Interviewer: A glutamate on one of the target's helices sits against the nanobody's CDR2 loop. The target is a Pseudomonas restriction endonuclease, possibly just one domain of it: MPSSVARARAYAFYRQEGRCYYCDYPMYVTSPRKYAQLYGCSRQQALQMQCTAEHLVAKCEGGSNRPSNIAAACKVCNVRRHQGKVALPPQAYRELVQSKVMEGRWHPFRLAGSVVQP

The starting nanobody is: QVQLVESGGGLVQAGDSLRLSCAASGRTFSDYPMGWFRQALGKEREFVAVIFPVTLIPYYTDSVKGRFTISRDNAKNTVYLQMNSLKPEDTAVYYCARINMGFRRGAFSTAGVDYWGQGTQVTVSS

In silico complex, binder last:
Amino acid sequence: MPSSVARARAYAFYRQEGRCYYCDYPMYVTSPRKYAQLYGCSRQQALQMQCTAEHLVAKCEGGSNRPSNIAAACKVCNVRRHQGKVALPPQAYRELVQSKVMEGRWHPFRLAGSVVQP
Amino acid sequence: QVQLVESGGGLVQAGDSLRLSCAASGRTFSDYPMGWFRQALGKEREFVAVIFPVTLIPYYTDSVKGRFTISRDNAKNTVYLQMNSLKPEDTAVYYCARINMGFRRGAFSTAGVDYWGQGTQVTVSS
Repeated sequence: MPSSVARARAYAFYRQEGRCYYCDYPMYVTSPRKYAQLYGCSRQQALQMQCTAEHLVAKCEGGSNRPSNIAAACKVCNVRRHQGKVALPPQAYRELVQSKVMEGRWHPFRLAGSVVQP
Repeated sequence: QVQLVESGGGLVQAGDSLRLSCAASGRTFSDYPMGWFRQALGKEREFVAVIFPVTLIPYYTDSVKGRFTISRDNAKNTVYLQMNSLKPEDTAVYYCARINMGFRRGAFSTAGVDYWGQGTQVTVSS
């Protein structure tokens, strides 16, 4: 049975049109191979784009499993937020990530849909 | 309802400086990225600069880097664009913008803007 967190993540994925809350890259739920084919990246690069559940307020800080506190975030954004010495609040982290995406220095690859086209 | 009112535009000579201001109504200003776009005659509206509300990280289009500085004063609900070393190609109507839901895919596009100002004309003669 899917957990309440898994259901909230699925709901967030739908609301976000399949895009990461932090970096705005498309994500996959089940198939990195299909993702790699669709976006023209390597399988290793696609693995970074798995959809994960992200507590906006951490559970240890009183964050709930309600859909209002669960975002869909790609694996690279989720891992980087929670492994470093810098544990930014969600909005500040989103701003940092988006600034680095704008500089082209967040992901190890670029997707065709990740750049503004005229 | 949110209203954005630009001021500070005008006619200047190449090499001059000009400071644009944008006053936002209400208290929702401090939660949103704020930016400046510009539209030259016969062209599409283009991104100039954005400043994030929490980190205050700015970002600029390449043609204005080193010359323009965006800043914000959350207590006054105001965003500024300091424009130095102005060039004739900077001539445009400049629009203040509030960006909804943070920064979207295509950060340099109008797709993420939920409110626009009326615009202020900047004319740089050679």

What surrounds that glutamate?

Designer: Numbering each chain sequentially, it is the target's Glu95, touched by binder residues 52 to 55. CDR3 lies farther along the helix, by the target's Gln98 and Met102. All structures and shifts in binding here are computed, with no measurement to confirm them. Each round alters the parent, the best design so far.

Interviewer: Would ordering P53H get me a better binder?

Designer: No, a worse one is predicted. The binder's Pro53 rests against the target's Glu95, and with histidine there is no reliable pose to explain the loss.

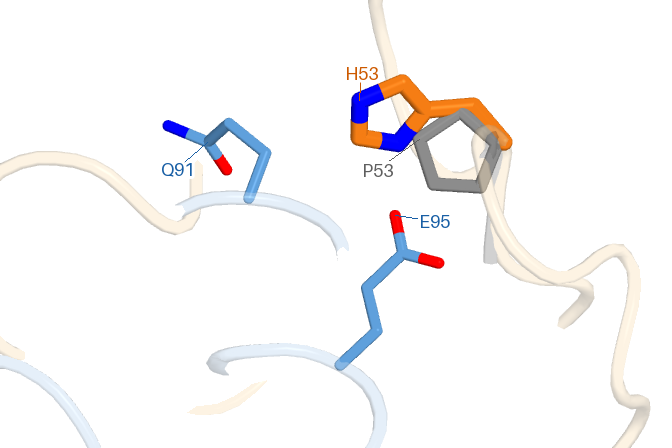
P53H near the target's Gln91 and Glu95, with the old side chain gray, the new one orange and target residues blue. Only one of the repeated predictions is pictured each time, with dashes for its possible hydrogen bonds; the text follows the consensus of the predictions, so the two can differ.

Interviewer: Which way does affinity move with R105K, in CDR3?

Designer: Predicted affinity stays about level. Arginine touches the target's Gly113 and sits near the like-charged Arg19. Lysine makes no lasting contact, suggesting this position contributes little here.

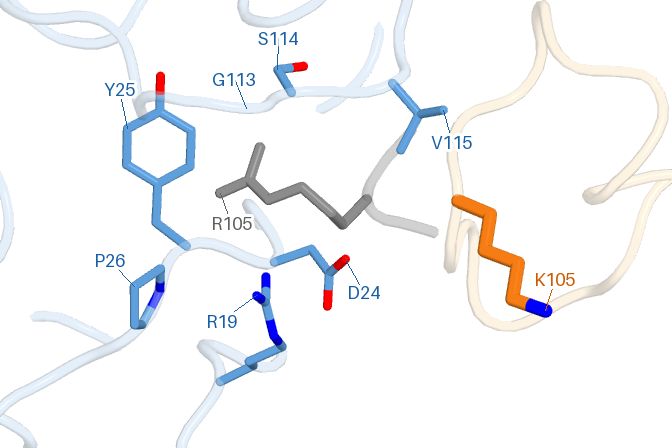
R105K with the target's Arg19, Asp24 and Gly113.

Interviewer: Does binding survive F103Y intact?

Designer: Yes, modelled binding is about the same. The ring trades the target's Gln98 and Met102 for Val101, while the binder's Arg104 nears the target's Arg19. The parent stays.

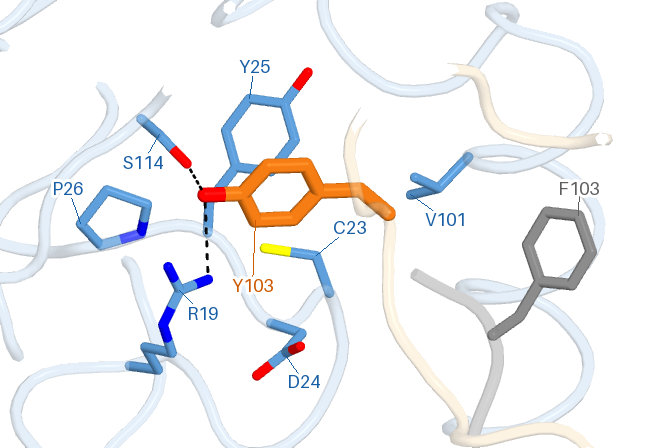
F103Y near the target's Arg19 and Val101, with the old binder laid onto the new pose.

Interviewer: Is T55S a better one to order?

Designer: No, it is predicted to be worse. The binder's Thr55 touches the target's Ala92 and hydrogen-bonds to Glu95 through both backbone and side chain. Serine keeps the hydroxyl but gives no dependable pose, so the methyl may help seat the loop.

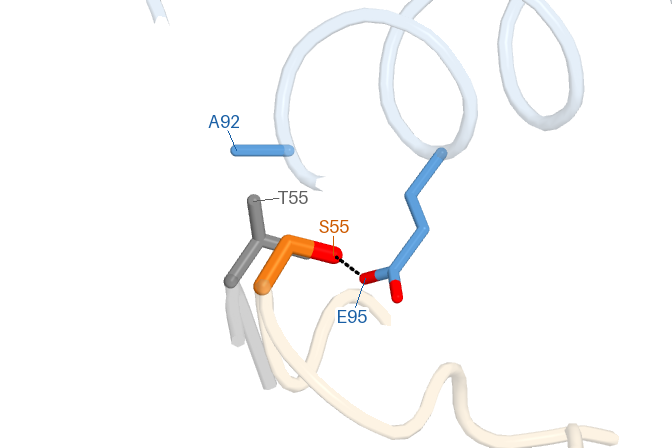
T55S with the target's Ala92 and Glu95.

Interviewer: Where does F52R take affinity?

Designer: Sharply downward, in the prediction. The binder's Phe52 lies against the target's Glu95. Arginine could in principle pair with that acid, but no convincing pose emerges. The flat hydrophobic ring probably matters more than charge.

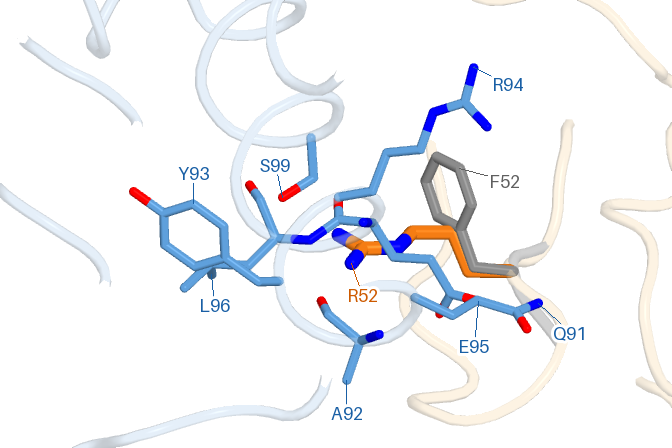
F52R near the target's Glu95 and Ser99, with the variant laid onto the earlier pose.

Interviewer: Does binding hold up under F52H/Y59Q?

Designer: No, it is expected to weaken greatly. The parent's two rings touch the target's Glu95 and Glu103, respectively. The polar replacements leave the pose uncertain, and I can't divide the blame.

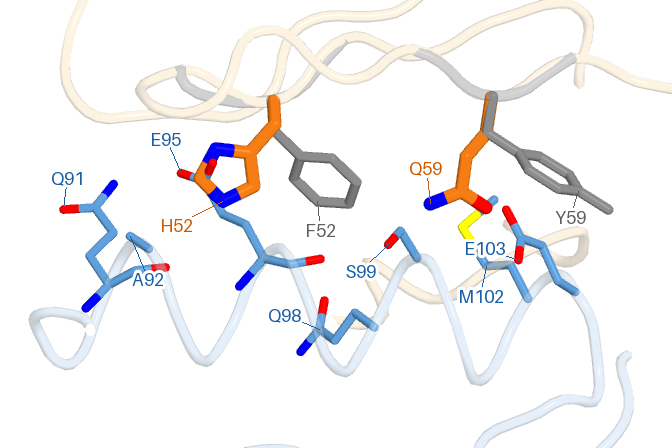
F52H/Y59Q near the target's Glu95 and Glu103, with the variant laid onto the earlier pose.

Interviewer: Would F52Y buy me an improvement?

Designer: No, a worse binder is predicted, again without a trustworthy pose. Only a hydroxyl is added to the ring beside the target's Glu95, so this spot may suit a strictly nonpolar group.

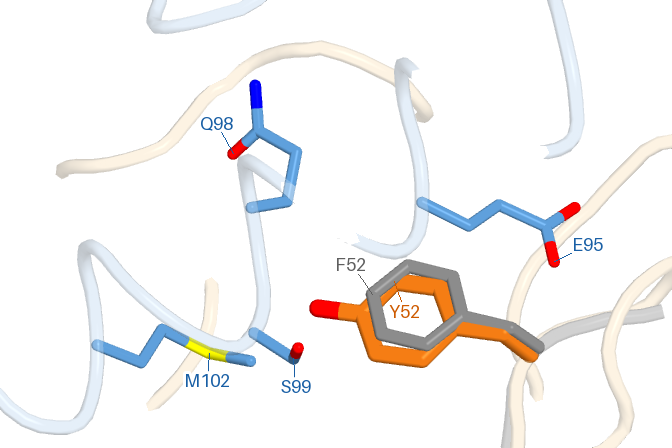
F52Y with the target's Glu95, Gln98, Ser99 and Met102.

Interviewer: Which direction does F108G send affinity?

Designer: Upward, as computed, making this the new parent. The CDR3 phenylalanine lies against the target's Met102 and Val116, whereas glycine only grazes Met102 and Gln117. The binder's Val50 now reaches Met102, so removing the ring may let the surfaces settle together.

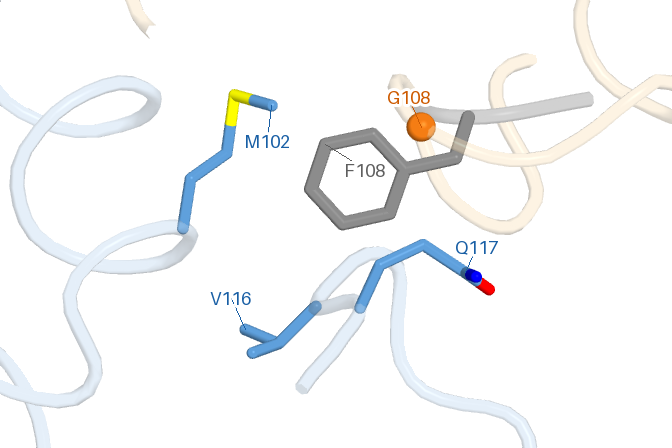
F108G with the target's Met102, Val116 and Gln117.

Interviewer: Does binding come through G102P intact?

Designer: Yes, and it is predicted to improve, so we keep it. Glycine only brushes the target's Arg94, while proline sits against Asp24. The binder's Phe103 gains a backbone hydrogen bond to the target's Gln98 and contact with Met102, which Val50 loses. Proline may steady CDR3 in a useful shape.

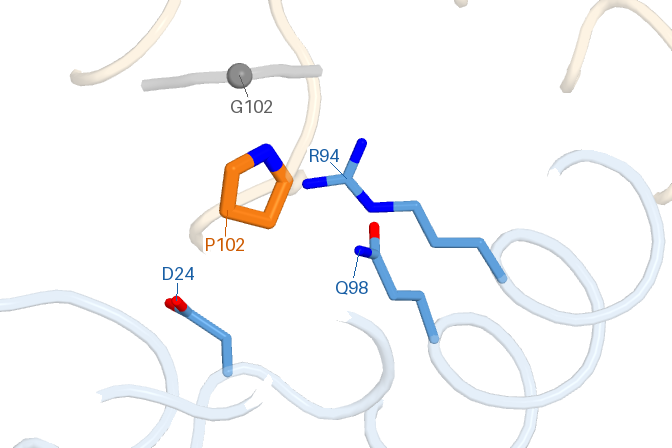
G102P near the target's Asp24, Arg94 and Gln98, with the old binder laid onto the new pose.

Interviewer: Should I order P53F over this parent?

Designer: No, it is predicted to be far worse. Phenylalanine touches the target's Gln91 and makes a backbone hydrogen bond to Glu95. But the binder's Met101 and Phe103 lose their links to Gln98, and Pro102 leaves Asp24. The cost seems to fall on CDR3.

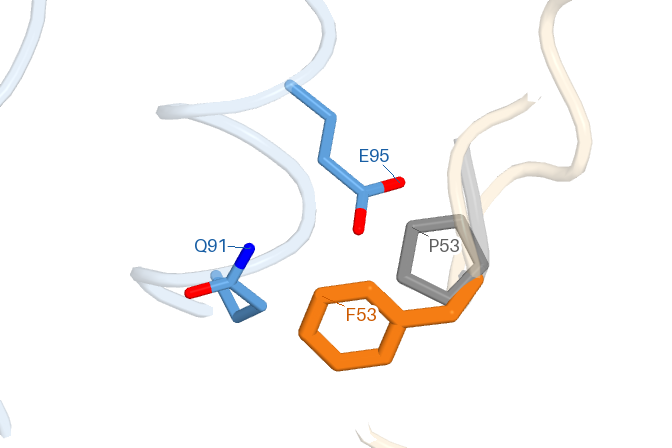
P53F with the target's Gln91 and Glu95.

Interviewer: How does affinity move with P53Y/R105V?

Designer: Essentially nowhere, by prediction, and the parent stays. Tyrosine swaps proline's packing on the target's Glu95 for a backbone hydrogen bond, and valine gives up arginine's contact with Val115. The changes could offset each other, but a large ring at 53 is evidently not always costly.

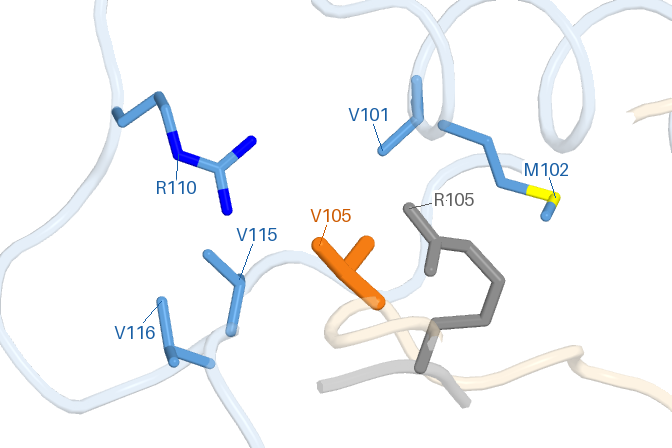
R105V near the target's Val115 and Val116.

Interviewer: Does binding withstand I99T/P102Y?

Designer: Yes, modelled binding improves, and both carry forward. Neither residue at binder position 99 holds a target contact. Where proline touches just the target's Asp24, tyrosine also lies against Tyr21, Arg94 and Gln98, hydrogen-bonding to Arg94 and the Tyr21 backbone.

The binder's Phe52, Phe103 and Arg104 gain contacts too, although Tyr59 loses a hydrogen bond and Met101 leaves the target's Gln98. A polar-tipped ring bridging loop and helix is a plausible explanation, but neither change is tested alone.

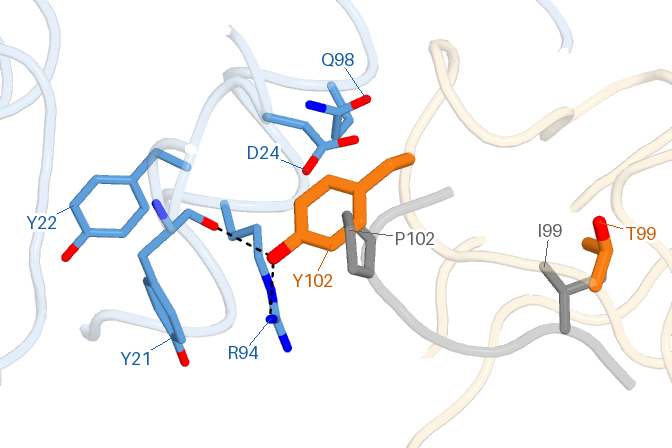
I99T/P102Y with the target's Tyr21, Asp24, Arg94 and Gln98.

Interviewer: Would ordering Y59N give me something better?

Designer: Yes, a better binder is predicted, and it becomes the parent. This CDR2 tyrosine now rests on the target's Met102. Asparagine keeps that contact and hydrogen-bonds to both the backbone and side chain of Ser99, a fit its short amide seems suited to. The binder's framework Phe47 also reaches Met102, while Ile57 leaves Ser99.

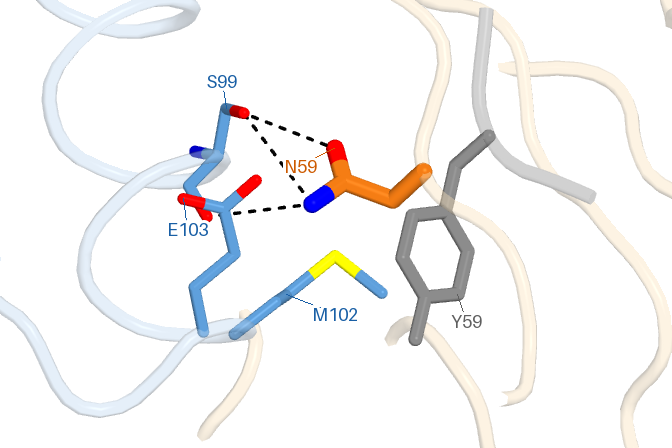
Y59N with the target's Ser99, Met102 and Glu103.

Interviewer: Which way does M101F push affinity?

Designer: Steeply downward, as modelled. The binder's methionine touches the target's Arg94 and Glu95, but phenylalanine keeps only Glu95. Although the binder's Val54 gains Gln91, its Arg105 loses a salt bridge that the parent makes with Asp24. A rigid ring may fit poorly where a flexible chain can bend.

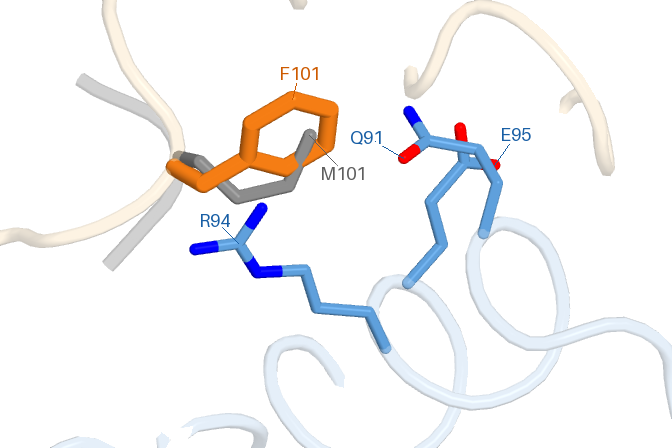
M101F with the target's Gln91, Arg94 and Glu95.

Interviewer: Does binding survive P53R/Y102I?

Designer: No, predicted binding weakens greatly, and the pose shifts. Arginine makes a backbone hydrogen bond to the target's Glu95 but no salt bridge. Isoleucine retains only Asp24 from tyrosine's network, and the binder's Arg105 loses its salt bridge. Either change could be responsible.

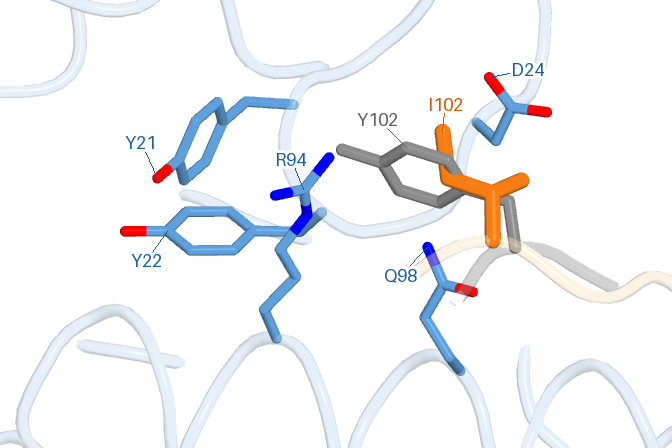
Y102I with the target's Tyr21, Asp24, Arg94 and Gln98.

Interviewer: Which design comes out best overall?

Designer: The one carrying Y59N/I99T/G102Y/F108G, predicted to bind far better than the start, with a confidently modelled interface: QVQLVESGGGLVQAGDSLRLSCAASGRTFSDYPMGWFRQALGKEREFVAVIFPVTLIPNYTDSVKGRFTISRDNAKNTVYLQMNSLKPEDTAVYYCARTNMYFRRGAGSTAGVDYWGQGTQVTVSS

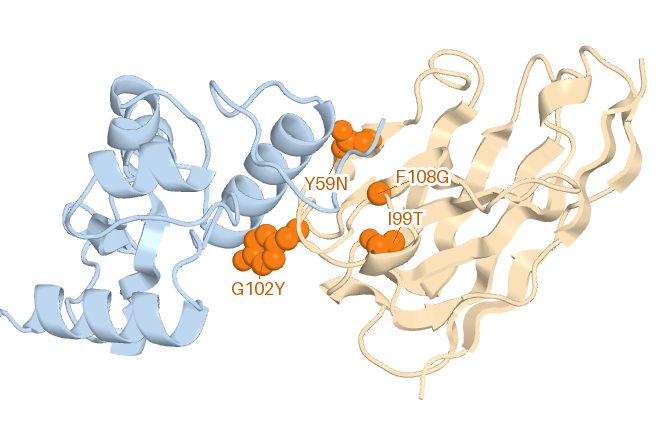
The final complex, with the target pale blue, the binder pale orange and side chains that differ from the start as orange spheres.

Interviewer: So what does this target want from a binder?

Designer: The predictions favor a CDR2 that grips the target's Glu95, using a nonpolar ring at 52, proline at 53, and hydrogen bonds from the Val54 backbone and Thr55. They favor a short amide at 59 for the target's Ser99, with the binder's Phe47, Val50, Phe52 and Phe103 gathered around Met102.

In CDR3 they favor flexible methionine at 101, an aromatic at 103 and glycine at 108. Tyrosine at 102, kept together with Thr99, bridges the target's Tyr21 and Arg94. The binder's Arg105 ends up paired with Asp24, though it seems replaceable in earlier parents.

They argue against polar or charged groups at 52, serine at 55, and phenylalanine at 101 or 108. Replacing Pro53 brings no predicted gain in any variant tried, and neither does adding an arginine beside the target's Glu95.